# Mutating a nanobody against the methyltransferase RsmD

A glutamate on a β-strand of the target gathers arginine and tyrosine side chains from the starting nanobody (VHH) around its negative charge. That target is RsmD, the 16S rRNA (guanine(966)-N(2))-methyltransferase from Alphaproteobacteria. Every structure and outcome here comes from computation, and no affinity has been measured.

Target sequence: MRIISGQYRGRKLLSPSNQDIRPTSDRMRETMFNILSHAPISLTGANVLDVFAGTGALGLEALSRGAAHVTFFDKHRPSLDLVKRNIALLQAEKKTRIKCVSAPILPRPTAQFNFIFLDPPYNLNVINETIISLKKSGYMAKDCLVIAEYAAANPIEFPDFLKVSTEKTYGEAHFSFLEVIS

Starting nanobody: QVQLVESGGGSVQAGGSLRLSCAASGYTSSIYLMGWFRQAPGKEREGVAALITGSGRTYYADSVKGRFTVSLDNAKNTVYLQMNSLKPEDTALYYCAATTDDGAWRYRPESYSYWGQGTQVTVSA

Modelled complex:
């Protein structure tokens, strides 16, 4: 698993004990960020939240492509330790923050976010509850873009304050790009 | 290699209806998404409605939901915008647009590669 583009392009990230199936995952991240490159808001200078961080691949790709700051949430300490080690490999400590968080239960936000990534395990079924909690708790900047990944077999009807502005199916995964309705 | 021609614009009183047409020609089989945009004087071009050509799935801006309907006639390669319950705020130059990009942002003009020249819709109070 590696950074695809930006200031850290080609840097290899640490993975958990299992080998990731890199060609499919790397290509899906590439497709997602290519779609984001045409978004109504830019990653350059953006404040980014990765709510189900895992290895940190999504948040770190956003950082590489010009995000000013990335916050990583995850409930699993081994995942956060892996994210911390990947941050150290990139020497990105000053542009990142890690917090142990079991979404949809969220702490008081320290900032509002322009981009929010939601990539929970498919069996968790927490996307809409997390979106509602993020809105209610004040995490979403005025022009916030939410990117949700979920199983293509289990489509989601999102809350009325979001619109699906684009989407993509890739194998068994589906991801939706959601804009806040003002 | 795709050409779009709008028609059906005109003047109507508030509460009235109009149907816009967009005839597509050229390499139309490669089109993934067709959309309607509008631009009122002094405002930026905004997305109104969009249709995925393969599935027929449709999307609407909140300001037009329930009043406007987008549809496709595959035999004629023509997209329609049925506009009902028109309001003065709907007054704008209406554009048809198309793209082959299946990652296109439905409501962003920059995601669309092909554009018509526009047709004027004027709604009087």
């Amino acid at each position: 698993m590696r950074i695809i583009s930006g200031q850290y392009r080609g840097r290899k990230l640490l993975s958990p004990s299992n080998q990731d199936i890199r060609p499919t995952s790397d290509r899906m991240r590439e497709t997602m960020f290519n779609i984001l490159s045409h978004a109504p808001i830019s990653l350059t200078g953006a404040n980014v939240l990765d709510v189900f961080a895992g290895t940190g691949a999504l948040g770190l790709e956003a950082l590489s492509r010009g995000a000013a700051h990335v916050t990583f949430f995850d409930k699993h300490r081994p995942s956060l330790d892996l994210v911390k080690r990947n941050i150290a490999l990139l020497q990105a400590e000053k542009k990142t923050r890690i917090k142990c968080v079991s979404a949809p239960i969220l702490p008081r936000p320290t900032a509002q976010f322009n981009f929010i990534f939601l990539d929970p395990p498919y069996n968790l079924n927490v996307i809409n509850e997390t979106i509602i909690s993020l809105k209610k708790s004040g995490y979403m900047a005025k022009d916030c873009l939410v990117i949700a990944e979920y199983a293509a077999a289990n489509p989601i009807e999102f809350p009325d304050f979001l619109k699906v502005s684009t989407e993509k199916t890739y194998g068994e995964a589906h991801f939706s790009f959601l804009e806040v309705i003002s | 290699q795709v050409q779009l021609v709008e028609s059906g614009g005109g003047s109507v009183q508030a509460g009235g209806s109009l149907r816009l047409s967009c005839a597509a020609s050229g390499y139309t089989s490669s089109i993934y998404l067709m959309g309607w945009f509008r631009q009122a004087p002094g405002k930026e071009r905004e997305g109104v409605a969009a249709l995925i050509t393969g599935s027929g799935r449709t999307y609407y801006a909140d300001s037009v939901k329930g009043r406007f309907t987008v549809s496709l006639d595959n035999a004629k390669n023509t997209v329609y915008l049925q506009m009902n319950s028109l309001k003065p705020e709907d007054t704008a130059l209406y554009y048809c647009a198309a793209t082959t990009d299946d990652g296109a942002w439905r409501y962003r003009p920059e995601s669309y590669s092909y554009w018509g020249q526009g047709t004027q819709v004027t709604v009087s109070a």

Numbering runs sequentially along each chain. Each mutant is made from, and compared with, the best design so far, called the parent sequence.

## 1. W105F

The binder's Trp105, in CDR3, fills a pocket lined by target residues including Ile35, His38, Pro40 and Phe177, and hydrogen-bonds to the Ile35 backbone. Is W105F a predicted downgrade from the parent sequence?

No, it is essentially a lateral move, and the parent stays. Phenylalanine keeps most of the packing but loses the hydrogen bond, while the binder's Arg108 gains a salt bridge to target Glu179. A smaller aromatic ring seems sufficient.

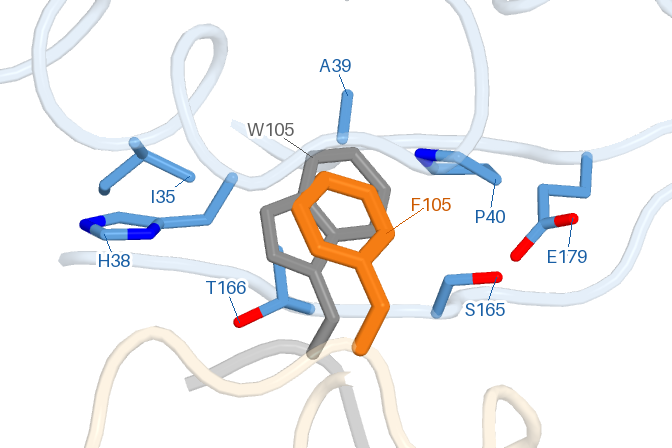
W105F in the pocket around Ile35, His38 and Phe105's other neighbours Ala39 and Pro40, with the old side chain gray, the new one orange and target residues blue. Dashes in these pictures mark polar contacts in a single prediction; only those that persist from model to model count as bonds in the text.

## 2. D102I and Y107M

In CDR3, Asp102 forms a salt bridge with target Lys168, and Tyr107 rests against target Lys163 and Ser165. Would D102I with Y107M be a gain or a loss for predicted binding?

A loss. The mutant cannot be placed reliably on the target. Removing either the charge pair or the aromatic ring could be responsible.

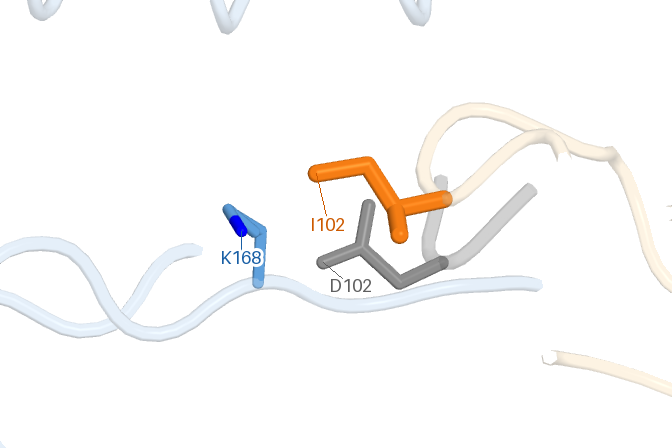
D102I beside target Lys168.

## 3. D102Q

This mutation changes only Asp102, the partner of target Lys168. Is D102Q worth synthesizing if the goal is tighter binding?

Probably not: predicted binding looks unchanged, so the parent stays. Glutamine hydrogen-bonds to Lys168, suggesting that a neutral polar contact can stand in for the salt bridge.

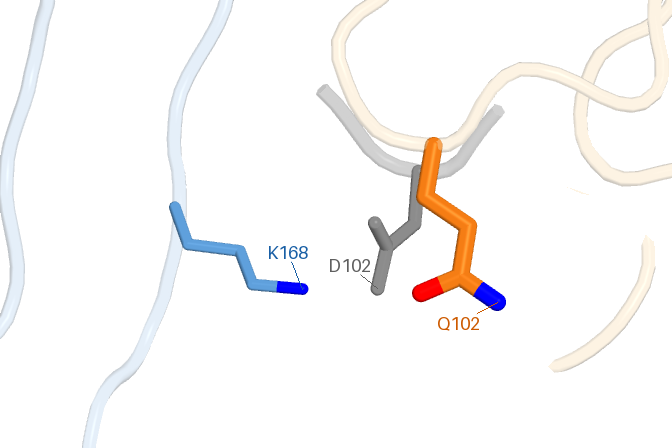
D102Q next to target Lys168.

## 4. W105R

Trp105 lies between the target's Ile35 helix and its Ser165–Thr166 strand. Does W105R leave predicted binding better or worse than the parent's?

Worse. No dependable bound arrangement emerges, probably because a charged, flexible side chain suits this largely nonpolar pocket poorly.

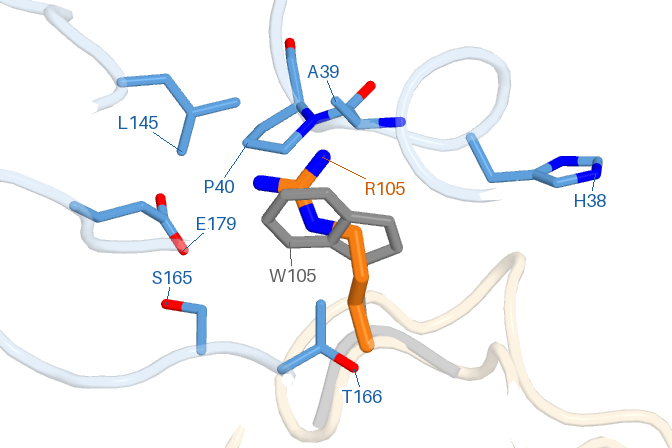
W105R laid onto the parent's pose, near target His38, Pro40, Leu145 and Glu179.

## 5. W105I

The Trp105 ring reaches target Leu145 and Phe177 as well as Ile35. Should W105I be considered a downgrade in the predictions?

Yes, a downgrade, with the binding geometry left uncertain. Being hydrophobic is apparently not enough: short, branched isoleucine probably cannot span the pocket as a flat ring does.

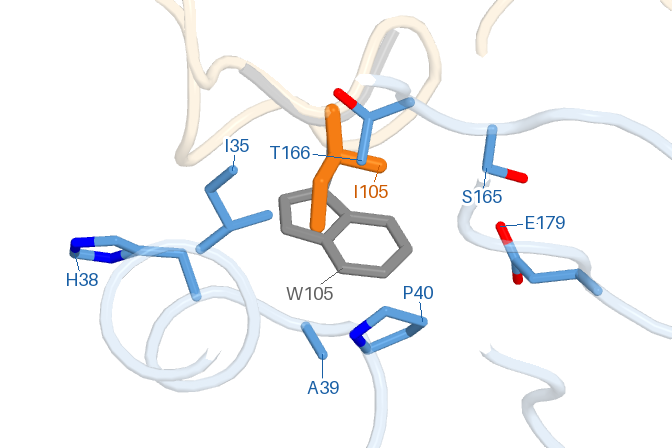
W105I overlaid on the parent's pose, with target Ile35, His38, Pro40 and Thr166.

## 6. Y59R

The binder's Tyr59, in CDR2, hydrogen-bonds to target Glu167. Would Y59R be a computed gain or loss?

A loss, and the complex has no trustworthy model. Arginine can pair with glutamate, but the binder's Arg57 and Arg106 already do so here. Another positive charge may crowd them.

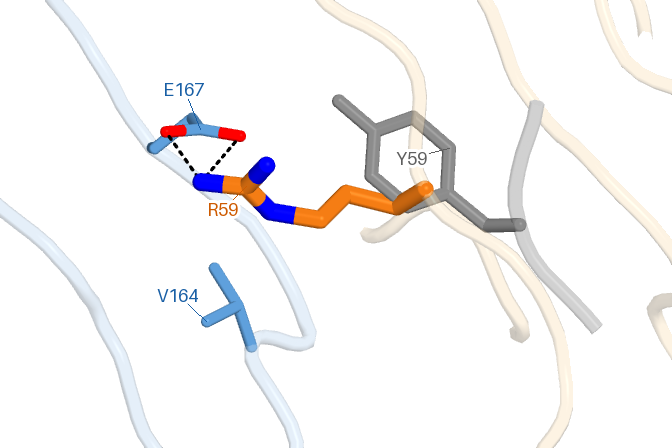
Y59R near target Val164 and Glu167.

## 7. D102N and A104G

Asp102 pairs with target Lys168, while the backbone of Ala104, also in CDR3, hydrogen-bonds to target Thr166. Is D102N with A104G worth making for tighter binding?

No, it is predicted to bind worse, and its placement is unclear. Glycine may loosen the loop, or asparagine may be too short to do what glutamine does. This mutant cannot separate the two.

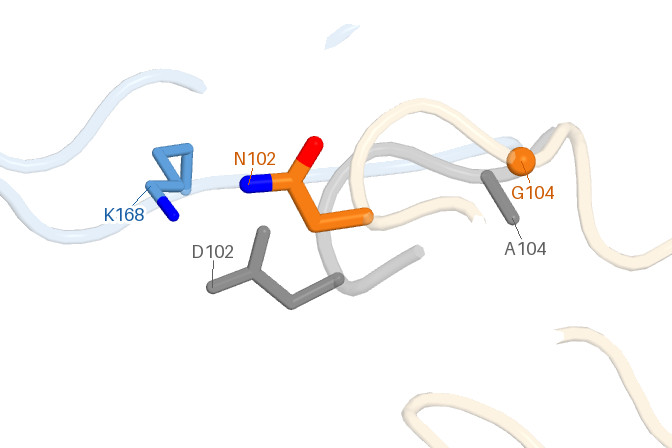
D102N and A104G, with target Lys168.

## 8. W105F and Y107F

Trp105 occupies the pocket, and Tyr107 lies on target Lys163 and Ser165. Do W105F and Y107F together make modelled binding better or worse?

Worse, with no reliable pose. Because W105F alone is neutral, suspicion falls on Y107F, at least in this pairing. The tyrosine hydroxyl may matter, although the parent's contacts do not show why.

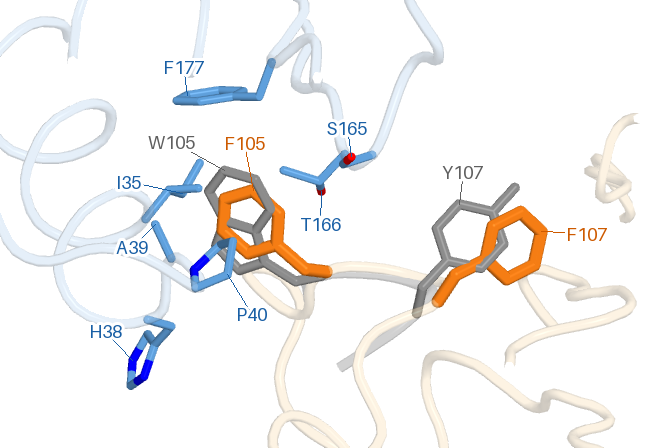
W105F and Y107F, with target Ile35, His38, Ser165 and Phe177.

## 9. W105F and R106F

Next to Trp105 in its pocket, Arg106 forms a salt bridge with target Glu167 and hydrogen-bonds to the backbones of Val164 and Ser165. Is W105F with R106F a predicted downgrade?

No, it is a large upgrade, and this mutant becomes the parent sequence. Phe105 holds the pocket. Phe106 gives up the salt bridge and the Val164 hydrogen bond, but keeps the backbone bond to Ser165 and packs along Val164, Ser165 and Thr166. The binder's Ile52 now meets Glu167.

Since W105F alone changes little, R106F probably drives the gain, though it is tested only alongside Phe105. A flat ring may cover this strand better than a mobile arginine.

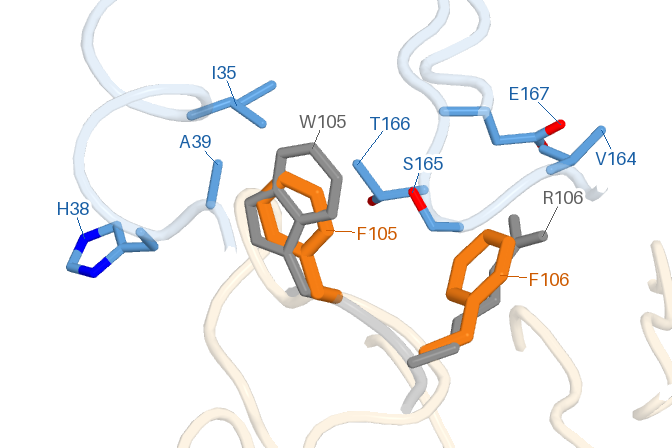
W105F and R106F, with target Ile35, His38 and Val164 through Glu167.

## 10. I52P and R108V

Ile52 in CDR2 leans on target Glu167, and Arg108 in CDR3 on target Pro40. Would I52P with R108V bring a gain or a loss in expected binding?

A loss. Pro52 only grazes Glu167, and Val108 makes no lasting contact. The binder's Ser55 gains a hydrogen bond to Glu167, but Arg57 stops packing there. Thinner packing is a plausible cause, though neither mutation can be singled out.

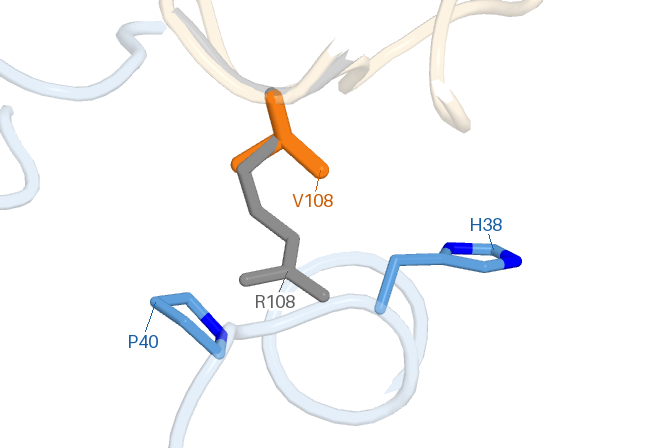
R108V near target His38 and Pro40.

## 11. G103Y

Gly103 in CDR3 hardly brushes Ile35 and His38 on the target's helix. Is G103Y worth synthesizing for tighter binding?

Yes, likely so: predicted binding improves, and G103Y joins the parent sequence. Tyrosine packs against both residues, apparently covering helix surface that glycine leaves bare.

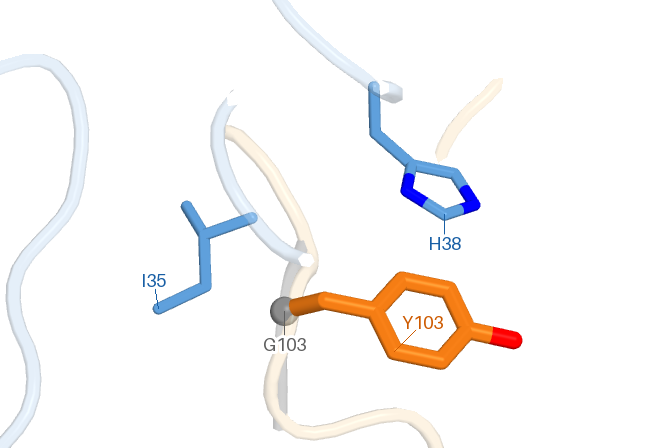
G103Y with target Ile35 and His38.

## 12. F106W

Phe106 lies along target Val164, Ser165 and Thr166. Does F106W leave predicted binding better or worse?

Far worse, and no convincing complex forms in the model. The larger indole may not fit without disturbing the backbone hydrogen bond to Ser165.

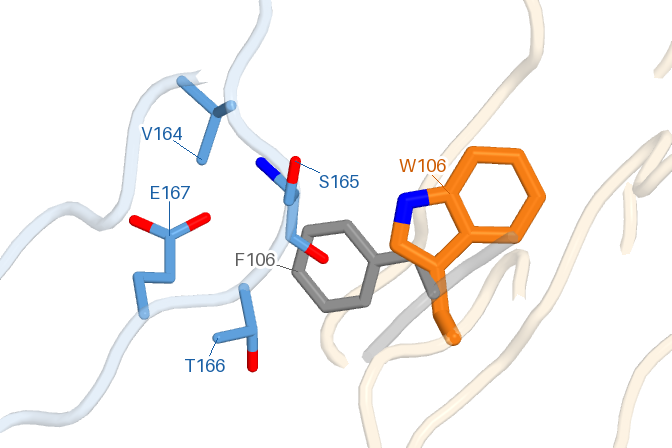
F106W beside the target strand from Val164 to Glu167.

## 13. D102N and Y107R

Asp102 still pairs with target Lys168, and Tyr107 packs on target Lys163. Should D102N with Y107R count as a computed downgrade?

Yes, a large one, with the pose unresolved. The mutations remove a negative charge near one lysine and add a positive charge near another. Less favorable electrostatics is a reasonable guess, but their separate effects are unknown.

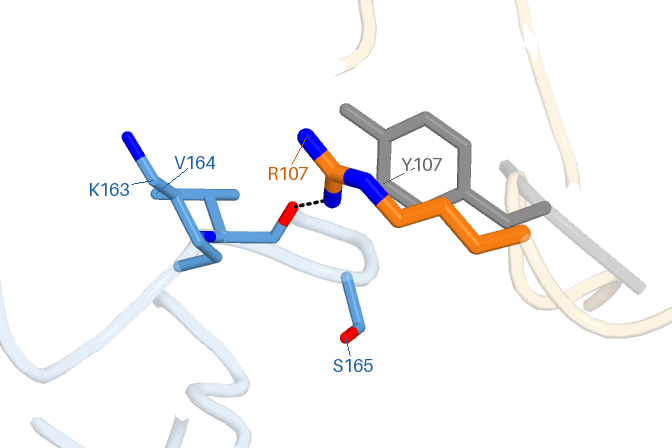
Y107R with target Lys163, Val164 and Ser165.

## 14. D102F

Asp102 offers its carboxylate to target Lys168. Would D102F be a gain or a loss for modelled binding?

A loss. Phe102 packs on Lys168 and hydrogen-bonds to it through the backbone. The binder's Tyr32 also bonds to Lys168, and Tyr103 reaches target Asn34. However, Ile52 and Arg57 lose their packing on Glu167, as does Tyr59 on Val164. The bulky ring seems to shift the interface at the expense of CDR2.

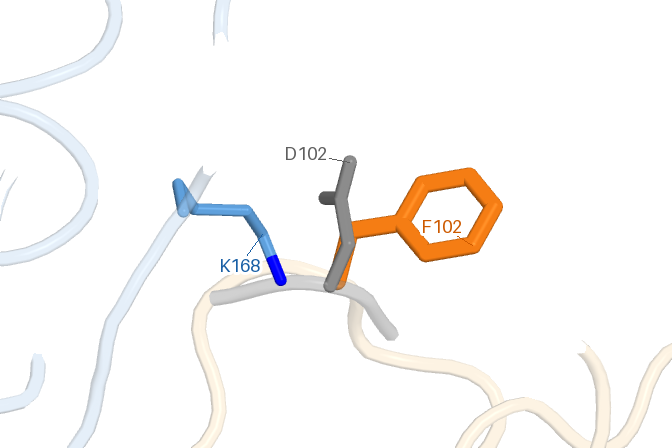
D102F alongside target Lys168.

## 15. Y107S

Tyr107 rests its ring on target Lys163. Is Y107S worth making if we want tighter binding?

No, it is predicted to bind far worse. Serine has no stable contact with the target, and neighbouring Phe106 loses its packing on Val164, although Arg108 now touches target Ala39. A hydroxyl alone seems insufficient, and the ring may also brace Phe106.

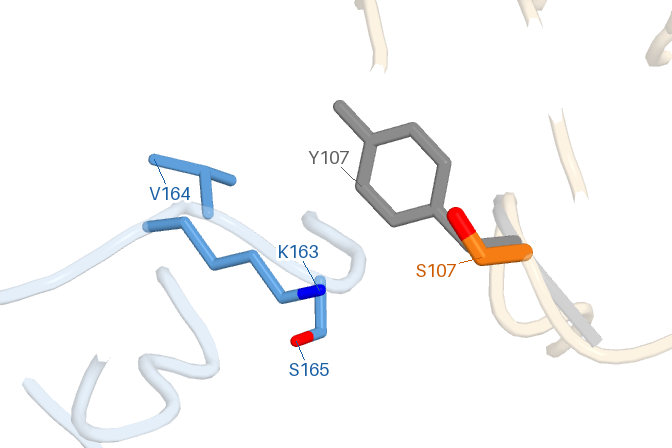
Y107S near target Lys163, Val164 and Ser165.

## 16. D102Q

Asp102 keeps its salt bridge to target Lys168 in a loop that now carries Tyr103, Phe105 and Phe106. Does D102Q make predicted binding better or worse than this parent's?

Better, and the mutation is kept. Gln102 hydrogen-bonds to Lys168, the binder's Asp101 gains a hydrogen bond to target His38, and Tyr103 packs on target Asn34. The same mutation is neutral in the starting design, so its benefit probably depends on the remodelled loop settling against the helix.

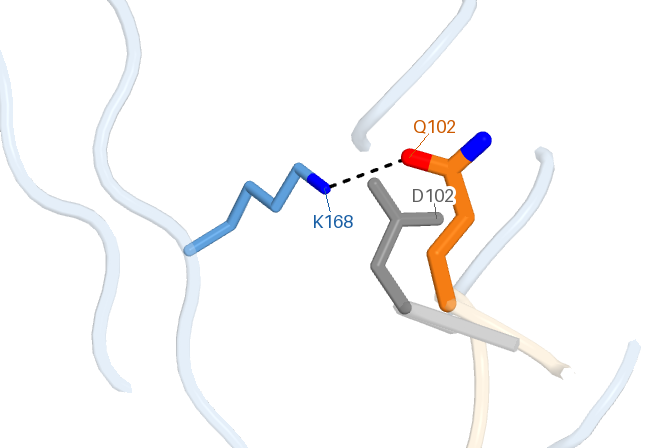
D102Q with target Lys168.

## What the predictions favor

The best design carries D102Q, G103Y, W105F and R106F. Its modelled interface is confident, and its predicted binding is far better than that of the starting nanobody.

Final sequence: QVQLVESGGGSVQAGGSLRLSCAASGYTSSIYLMGWFRQAPGKEREGVAALITGSGRTYYADSVKGRFTVSLDNAKNTVYLQMNSLKPEDTALYYCAATTDQYAFFYRPESYSYWGQGTQVTVSA

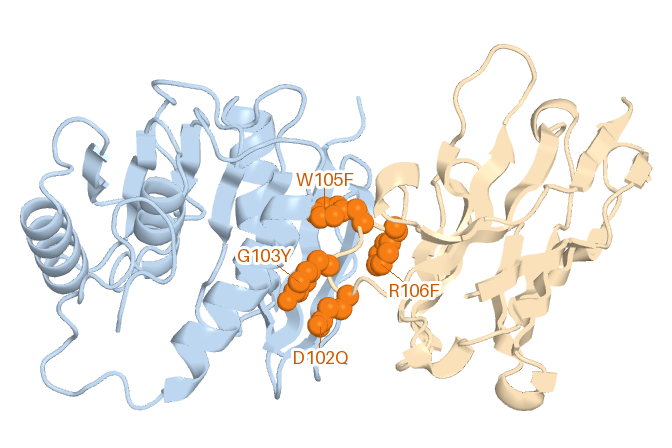
The whole final complex, with the target pale blue, the binder pale orange and the side chains that differ from the start as orange spheres.

The predictions favor a run of aromatic side chains in CDR3, each matched to its surface. Binder position 105 needs phenylalanine or tryptophan in the pocket around target Ile35, Pro40 and Phe177. Tyr103 covers the helix at Asn34, Ile35 and His38. Phe106 suits the strand from Val164 to Thr166, and tyrosine remains the favored residue at 107, against Lys163.

Polar contacts frame this core. Glutamine at 102 is preferred for target Lys168 once the aromatics are in place, with aspartate next. The backbones of Ala104 and Phe106 hydrogen-bond to the target strand, while Ile52, Arg57 and Tyr59 surround Glu167 and Arg108 meets His38 and Pro40.

The predictions argue against arginine or isoleucine at 105, tryptophan at 106, serine at 107, phenylalanine at 102 and arginine at 59. The other unfavorable mutations appear only in pairs, so their individual costs are less certain.